Replacements in an antibody Fv against UPF0125 protein HKP03_05495

The target is HKP03_05495, a UPF0125 family protein from Pseudomonadota.

Target sequence: MAADEGRSRIDVEVAYATAEKQRIVKLSVEDGCTVEEAIERSNIRDEFPGLEVNPAAVGVFSRKVPLGHRLRDGDRVEIYRPLIADPKESRRARAKGGATES

Starting antibody Fv: VH: QVQLQQSGPRLVRPSQTLSLTCAISGDSITSEKYFWSWIRQSPSRGLEWLGRTQTNPLRLNDYAVSVKSRITVNPDTSRNQFTLQLNSVTPEDTALYYCARIPFLFDDDSNPDSEYWGQGTLVTVSS VL: QSALTQPASVSGSPGQSITISCTGTSSDIGRFDDVNWYQQHPDKAPKVLLYEVSKRPSGVSSRFSGSKSGNTASLTISGLQAEDQADYHCSSLAIGEAWVFGGGTKLTVL

Backbone model:
């Protein structure tokens, strides 16, 4: 494969799960591939019809990152489903300290 | 009130498996907001993160590179606890072992109330 | 050997300000804003003092502040008090390691 061999290749993963099913998709991508590009190239939505990727709810090894974040070799992109805290926001004041930076 | 209660042997012989248990009260191991982690501390290496398990939402385990070939962290939902197994121990594994509930990076309003550490278990590896 | 570098000890007098540094690489502190600081008194587990570089949990005094520049994070304690005498540890997310800690800093209040 020579099309973009001006850049080194890196191995990354894209992970998502529901209560019933987990998938970790392994990818070989060019160095500097973004989180958004890795998610799209993974085709993880084929395994989870109806998955809506929230730009504020993605991360690398449990650290929230923006979709434009550039990956390095060995990174695992994590797509988070909505926390069950939506029905529980009255018990926890998410706006006080649960806000994510985007 | 969340509490983490540790149990397990305090003396383990070289080449054996170190097994520790962390029992959770006041929360569920299936909580979607937390990692369930093991950290150890020794005079020579200070604090050292070993690994973690997450039963929700991703059902992932992550392990430190230094122990990855020897470590397993297992949740036990029926007993509301999680375990550490560290195989093939040597005297270099002598340390004070902590379990901890660590919130997601995205949930920061309850850090004093949401991050909980067990009491610590001093494990000596010696023949 | 710790992945993050902290001074082994620092000291100060009551009322003074002190700063503890934590130096990593572009693969940890330099890449993410996920530096934590822990305070540990003798015979106690570490307690979160700061998270995400500079955020304070509820119940932590505003005397504790944090910052980051490049690959170095800093904890500053102003108005030093006797009960601040403790070990202080930094931690960060690190590519390929999930989490790493500094070697710890013993703070002595004279």
């Amino acid at each position: 494969m020579a099309a973009d061999e001006g850049r080194s290749r890196i191995d990354v993963e894209v992970a998502y799960a529901t209560a019933e099913k987990q998938r970790i998709v392994k990818l070989s991508v060019e160095d500097g591939c973004t989180v958004e590009e890795a998610i799209e190239r993974s085709n993880i939505r084929d395994e989870f019809p109806g998955l809506e990727v929230n730009p504020a709810a993605v991360g690398v090894f449990s650290r929230k990152v923006p979709l434009g974040h550039r990956l390095r070799d060995g990174d695992r992109v994590e797509i988070y489903r909505p926390l069950i805290a939506d029905p529980k926001e009255s018990r926890r004041a998410r706006a006080k300290g649960g806000a994510t930076e985007s | 009130q969340v509490q983490l209660q540790q149990s397990g042997p305090r003396l383990v012989r070289p080449s054996q498996t170190l097994s520790l248990t962390c029992a959770i009260s006041g929360d569920s191991i299936t909580s979607e907001k937390y990692f369930w982690s093991w950290i150890r501390q020794s005079p020579s290496r200070g604090l050292e993160w070993l690994g973690r398990t997450q039963t929700n939402p991703l059902r992932l385990n992550d392990y430190a590179v230094s122990v990855k070939s020897r470590i397993t962290v297992n949740p036990d939902t029926s007993r509301n606890q999680f375990t550490l197994q560290l195989n093939s121990v040597t005297p270099e594994d002598t340390a004070l072992y902590y379990c901890a509930r660590i919130p997601f990076l995205f949930d920061d309003d309850s850090n004093p109330d949401s991050e909980y550490w067990g009491q610590g278990t001093l494990v000596t590896v010696s023949s | 050997q710790s992945a993050l570098t902290q001074p082994a000890s620092v000291s100060g007098s009551p009322g003074q300000s002190i700063t503890i540094s934590c130096t990593g690489t572009s693969s940890d502190i330099g890449r993410f804003d996920d530096v934590n600081w822990y305070q540990q008194h003798p015979d106690k587990a570490p307690k979160v003092l700061l998270y995400e570089v500079s955020k304070r949990p509820s119940g932590v005094s505003s005397r504790f502040s944090g910052s980051k520049s490049g690959n170095t994070a800093s904890l500053t304690i102003s108005g030093l008090q006797a009960e601040d005498q403790a070990d202080y540890h930094c931690s960060s997310l690190a590519i390929g390691e999930a989490w790493v800690f500094g070697g710890g800093t013993k703070l002595t209040v004279l």

The site combines strand residues, including Y16, A17, Q22, I24, R76 and E78, with loop residues, including F61 to K64, R72 to D75, Y80 and R81. Binder residues carry H: for the heavy chain or L: for the light chain, and target residues have no prefix. Numbering runs sequentially along each chain and follows no antibody scheme. All structures and changes in binding here are computed, not measured. Each mutant is made from, and compared with, the working design, meaning the best so far.

1. In CDR-H2, H:P57 rests against R81. If H:P57L were the only difference from the starting design, would binding remain the same? Prediction: No, it would increase. The leucine packs against L83, while H:R59 loses a hydrogen bond to the A19 backbone. Pairing two leucines probably buries more nonpolar surface. This mutant becomes the working design.

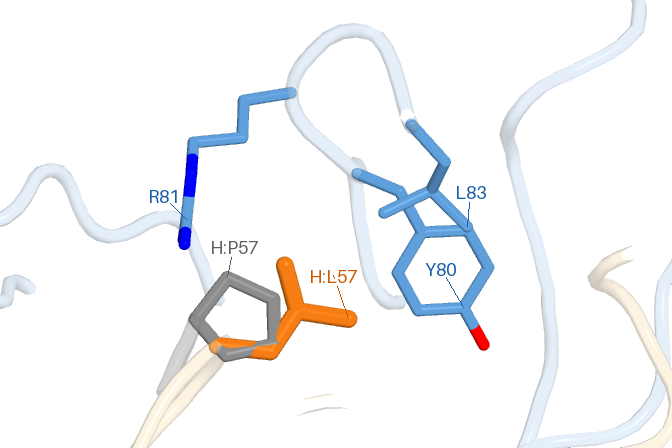
H:P57L beside Y80, R81 and L83, with the old side chain gray, the new one orange and target residues blue. Each close-up shows one of several predicted models, with close polar atoms joined by dashes; the discussion ignores those that don't recur across predictions.

2. H:R52 lies near the similarly charged R76, while H:L58 packs against Y16, E78 and Y80 and hydrogen-bonds through its backbone to Q22. Does the mutant combining H:R52E and H:L58H improve binding? Prediction: No, it is a large regression. The binder cannot be placed reliably, so its new contacts are unknown. A polar histidine may suit the two tyrosines poorly, but the effects of the replacements cannot be separated.

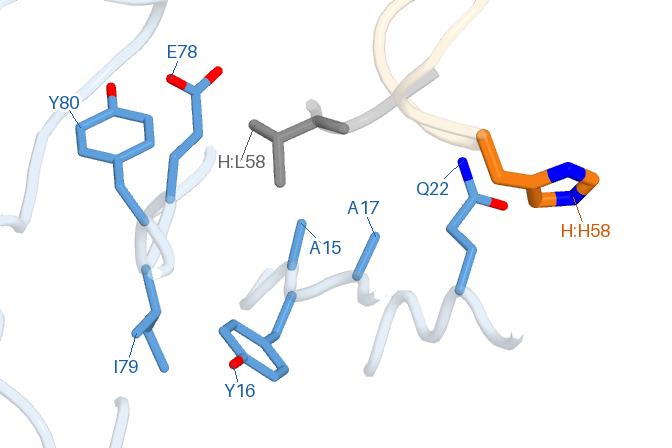
H:L58H, laid onto the earlier design's pose, near Y16, Q22, E78 and Y80.

3. H:R52 sits by R76, and L:G96 in CDR-L3 just grazes F61 and G74. Do H:R52G and L:G96P together weaken or strengthen the binder's grip? Prediction: They weaken it. Neither new residue keeps a steady contact, and the binder shifts. H:N61 gains hydrogen bonds to R76 and E78, but the salt bridge from H:E32 to R81 and the packing of H:L57 against L83 are among the losses. Either replacement could have changed a loop's shape.

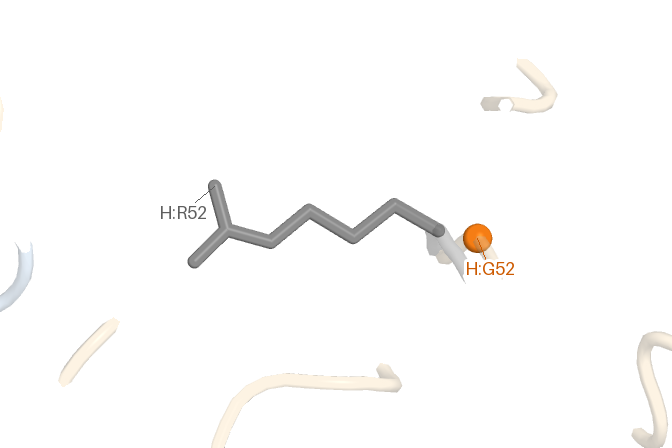
H:R52G, with the old binder laid onto the new pose and no target residue close enough to draw.

4. H:L60 in CDR-H2 lies against I24 and R76. Is it true that H:L60N would impair recognition of the target? Prediction: True, recognition would be severely impaired. No dependable binding pose emerges. Asparagine is close to leucine in size but polar, which suggests that the surface around I24 needs a hydrophobic partner.

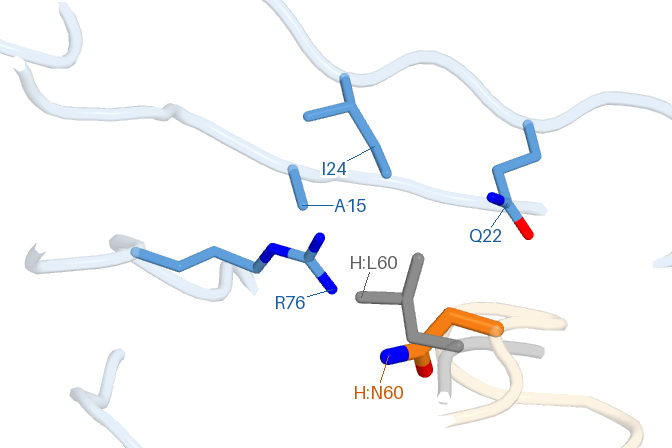
H:L60N with A15, Q22, I24 and R76.

5. L:L93 in CDR-L3 only brushes F61 and R63. If L:L93R were the sole change to the working design, would binding stay the same? Prediction: Yes, about the same. The arginine packs against F61 and S62 and hydrogen-bonds to the F61 backbone, but it brings a positive charge near R63, and L:R31 loses its hydrogen bond to H69. Gains and costs may cancel, and the replacement is not kept.

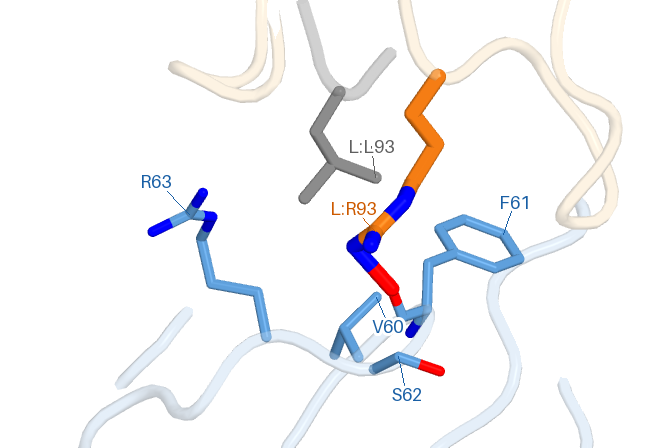
L:L93R beside V60, F61, S62 and R63.

6. L:F32 in CDR-L1 makes only glancing contact with R63. Does L:F32L represent an improvement in binding? Prediction: No, binding is neither better nor worse. Leucine settles against V60, R63 and H69, while the bond from L:R31 to H69 again disappears, perhaps offsetting the added packing. The phenylalanine stays.

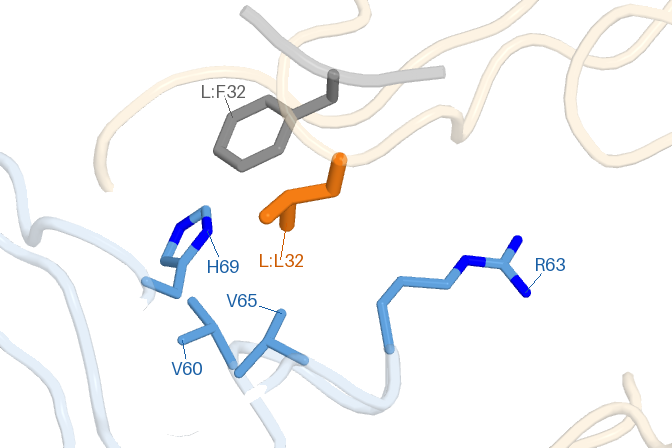
L:F32L among V60, R63, V65 and H69.

7. H:F35 in CDR-H1 leans on S62. Does H:F35I loosen or tighten the hold on the target? Prediction: Neither, the hold is essentially unchanged. Isoleucine scarcely reaches S62, so the ring's contact with this small polar residue probably contributes little. The replacement is not carried forward.

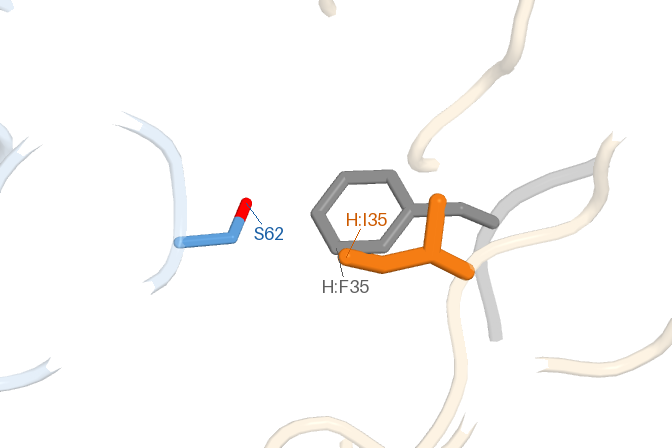
H:F35I next to S62.

8. H:N61 in CDR-H2 has no consistent contact with the target. Is it true that H:N61G would harm recognition? Prediction: True, and greatly. Glycine has no steady contact either, yet the binder moves. H:L58 reaches A17 and L:R31 gains hydrogen bonds to R72 and D73, while H:E32 loses its salt bridge to R81 and H:L57 leaves L83. Direct contacts at this position do not explain the result; the asparagine may help hold the loop in shape.

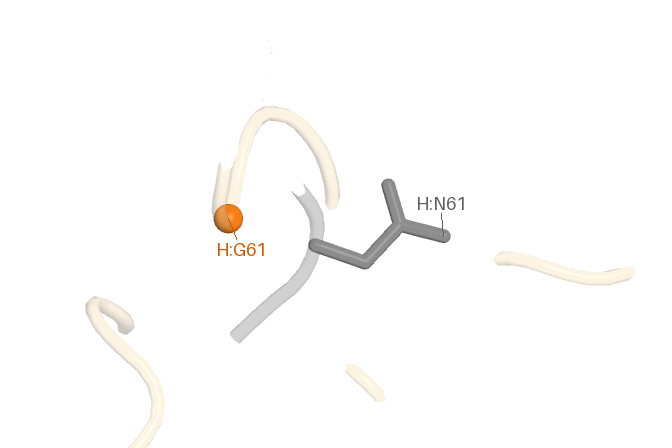
H:N61G, with no target residue near enough to draw.

9. Return to H:L60, packed against I24 and R76. With H:L60Y as the only difference, would binding remain the same? Prediction: No, it would decrease. Tyrosine keeps both partners and adds a hydrogen bond to R76, so the contacts alone do not account for the loss. Taken with the asparagine mutant, this suggests a preference for a nonpolar side chain of moderate size.

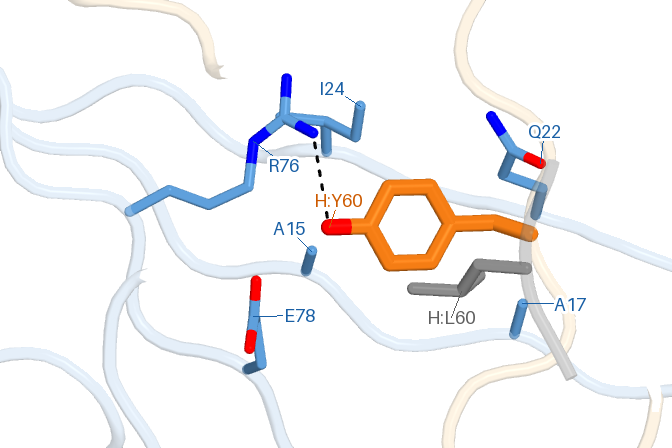
H:L60Y near Q22, I24, R76 and E78, with the old binder laid onto the new pose.

10. L:R31 in CDR-L1 hydrogen-bonds to H69 and the R70 backbone, and lies against R72 despite their like charges. Is L:R31K an improvement in binding? Prediction: No, a regression. Lysine stays against R72 and forms a salt bridge with D75, but lacks those hydrogen bonds, and the bridge from H:E32 to R81 is lost. Positive charge alone seems insufficient: arginine's flat guanidinium group offers hydrogen bonding that an amine cannot reproduce.

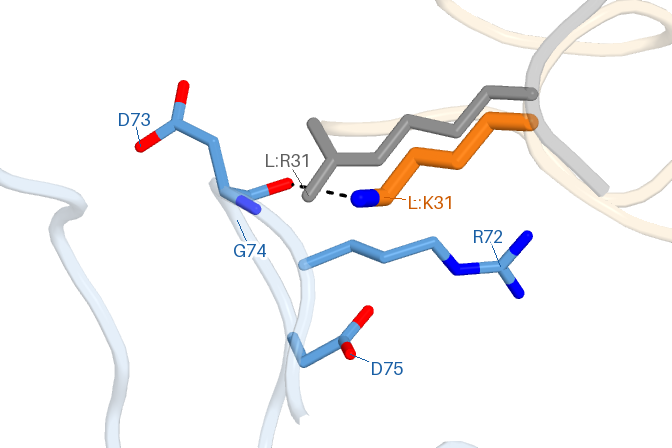
L:R31K beside R72, D73, G74 and D75, with the old binder laid onto the new pose.

11. Consider again H:N61, which has no steady partner on the target. Does H:N61E weaken or strengthen the grip? Prediction: It weakens it. Glutamate finds no partner either, and the pose changes. H:L60 trades R76 for Q22, H:E32 loses its bridge to R81, and H:R59 loses its bond to T18. Since both glycine and glutamate displace the binder, a structural role for the asparagine looks more likely.

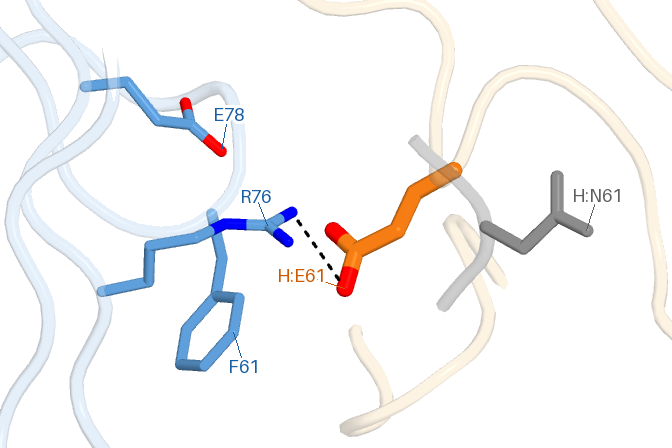
H:N61E with F61, R76 and E78.

12. H:R59 in CDR-H2 donates a hydrogen bond to the T18 backbone. Is it true that H:R59P would impair recognition? Prediction: Not true, recognition would improve. Proline nestles against A17, T18 and R81, and the binder repositions. H:L57 forms a backbone-to-backbone hydrogen bond with R81, H:L60 trades R76 for Q22, and L:R31 bonds to the D73 backbone instead of H69. The bridge from H:E32 to R81 is lost here too, so it appears dispensable. Proline may stiffen the loop in a shape that fits the target. This mutant becomes the working design.

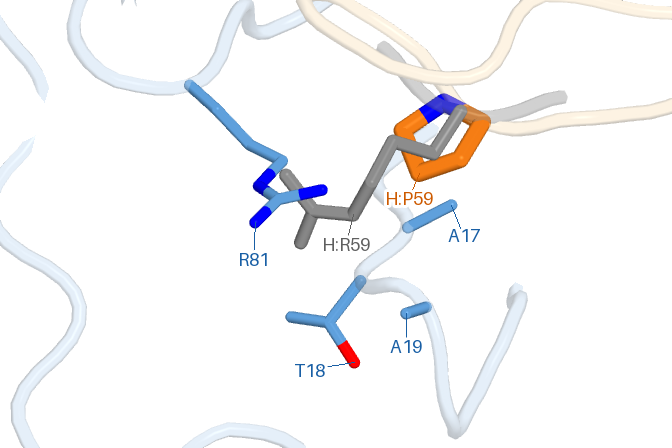
H:R59P near A17, T18, A19 and R81, with the old binder laid onto the new pose.

13. In the new pose, L:F32 packs against F61. If L:F32L were now the only difference, would binding remain the same? Prediction: No, it would decrease. Leucine makes no lasting contact, although L:L93 reaches F61 and L:R31 bonds to the R72 backbone. The same replacement is neutral in mutant 6, so its cost probably comes from removing a pairing of aromatic rings that the earlier pose lacks.

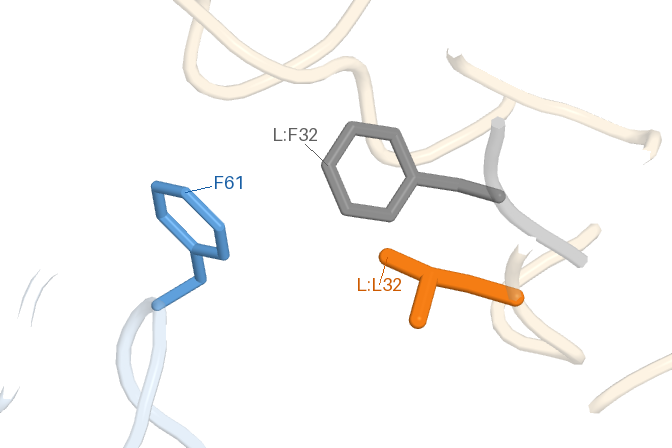
L:F32L beside F61.

14. H:S28 in CDR-H1 has no stable contact with the target. Does H:S28E improve binding? Prediction: No, binding is about level. Glutamate touches K88 but forms no salt bridge. A contact with a flexible lysine outside the main site is probably worth little, and the serine is retained.

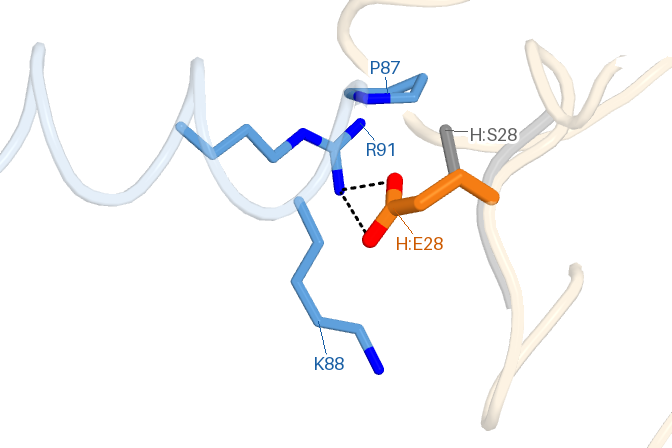
H:S28E with P87, K88 and R91.

15. H:F104 in CDR-H3 rests on S62 and Y80, and L:F32 on F61. Do H:F104L and L:F32K together loosen or tighten the grip? Prediction: They loosen it greatly. The leucine keeps only S62, and the lysine merely skims V60 and F61. As the binder shifts, H:R52 gains a hydrogen bond to S62 and a salt bridge with E78, while L:I95 leaves F61. Lost aromatic packing is a plausible cause, though this mutant cannot apportion it.

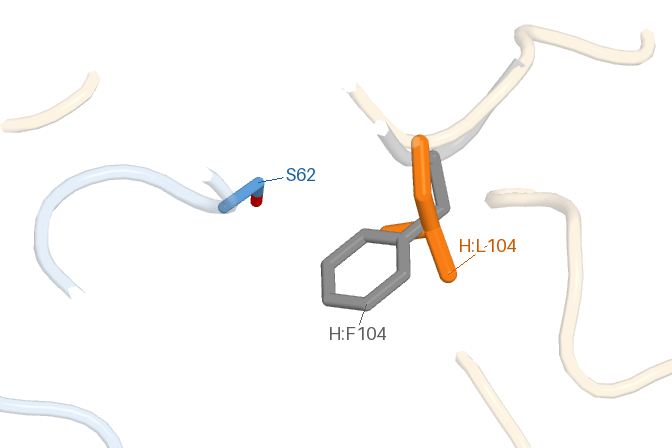
H:F104L beside S62, with the old binder laid onto the new pose.

16. L:R31 now lies along R72, hydrogen-bonds to the D73 backbone and forms a salt bridge with D75. Is it true that L:R31Q would harm recognition? Prediction: True, recognition would fall sharply. Glutamine retains only the packing against R72, while L:L93 gains contact with F61. A neutral amide cannot form the salt bridge. Since lysine also falls short in the earlier pose, both the charge and the shape of arginine probably matter.

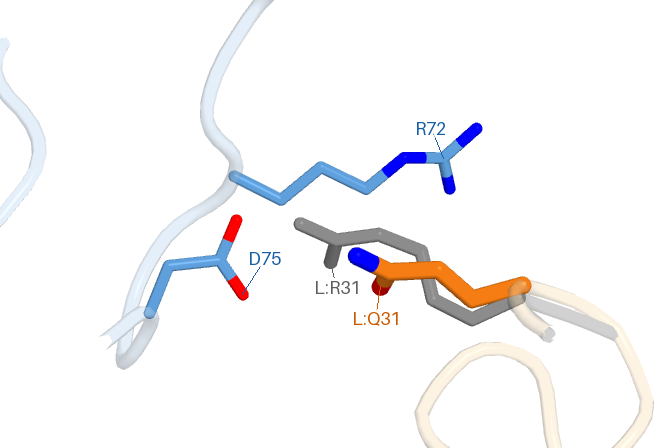
L:R31Q near R72 and D75, with the old binder laid onto the new pose.

17. H:F104 packs against S62 and Y80 in the working design. With H:F104L alone, would binding stay the same? Prediction: No, it would decrease. Leucine holds neither contact, and L:L93 replaces L:I95 against F61. The larger ring probably supplies reach that leucine lacks. The loss is smaller than in mutant 15, suggesting that L:F32K adds harm there.

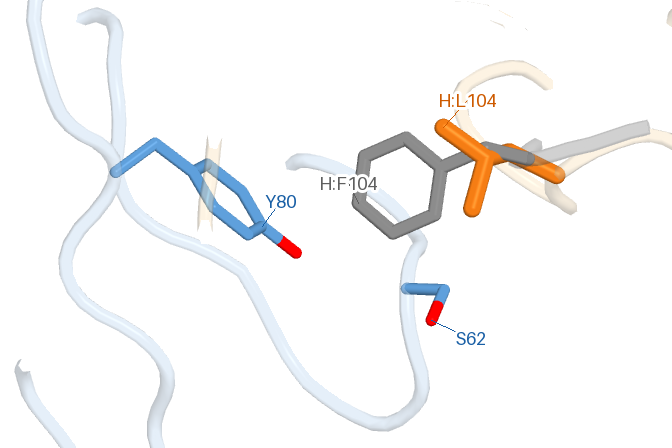
H:F104L with S62 and Y80.

18. H:N56 in CDR-H2 touches I84 and hydrogen-bonds through its backbone to R81, while H:L105 in CDR-H3 lies against R63. Does combining H:N56G and H:L105N improve binding? Prediction: Yes, an improvement. Glycine keeps the backbone bond but gives up I84, and asparagine stays against R63. Elsewhere H:L58 gains A17 and H:F104 loses Y80. Glycine may ease the turn of the loop, and a polar residue may suit the charged R63 better, but neither replacement can be credited alone. Both are kept.

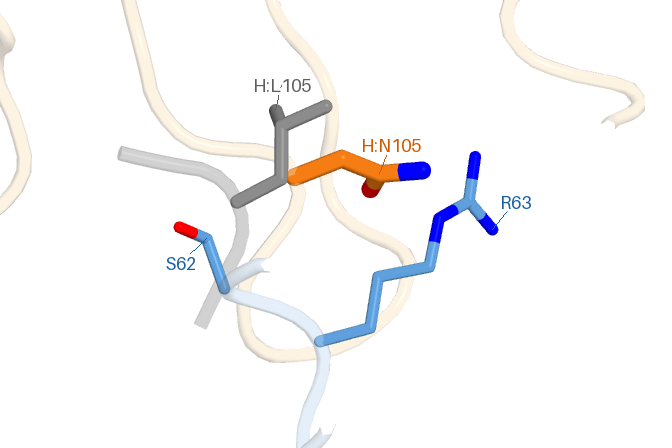
H:L105N beside S62 and R63.

Mutant 18 is the best design overall, carrying H:N56G, H:P57L, H:R59P and H:L105N with an unchanged light chain. Its predicted binding is far better than that of the starting design, and its interface is modelled with confidence.

Final sequence: VH: QVQLQQSGPRLVRPSQTLSLTCAISGDSITSEKYFWSWIRQSPSRGLEWLGRTQTGLLPLNDYAVSVKSRITVNPDTSRNQFTLQLNSVTPEDTALYYCARIPFNFDDDSNPDSEYWGQGTLVTVSS VL: QSALTQPASVSGSPGQSITISCTGTSSDIGRFDDVNWYQQHPDKAPKVLLYEVSKRPSGVSSRFSGSKSGNTASLTISGLQAEDQADYHCSSLAIGEAWVFGGGTKLTVL

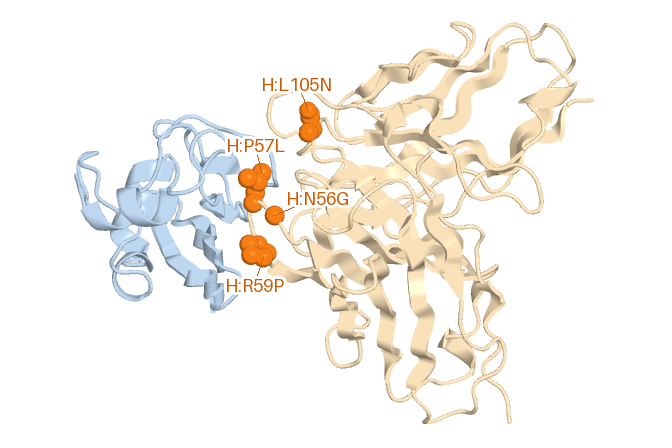
The whole final complex, with the target pale blue, the binder pale orange and the side chains that differ from the start as orange spheres.

What, then, does this target want from a binder? Along its strands and around Y80 and R81, the predictions favor a largely nonpolar CDR-H2 tip. The backbones of H:T55, H:G56 and H:L57 hydrogen-bond to R81, H:L57 and H:L58 cover Y80, H:P59 meets A17 and T18, and H:L60 meets Q22 and I24. Asparagine is preferred at H:61, apparently for structural support.

Around F61 and S62, the predictions favor aromatic rings at L:32 and H:104, and beside R72 and D75 they favor arginine at L:31. The final model also pairs basic target residues with acidic partners: R63 with H:D108, L:D34 and L:E52, K64 with H:D107, and R76 with H:D62, although no mutant tests these pairs. H:28, H:35 and L:93 tolerate the replacements tried.

The predictions argue against a polar or bulky residue at H:60, glycine or glutamate at H:61, lysine or glutamine at L:31, and trading the rings at L:32 or H:104 for leucine in the later pose. They also caution against trusting an added hydrogen bond or salt bridge when it comes with a poorer fit elsewhere.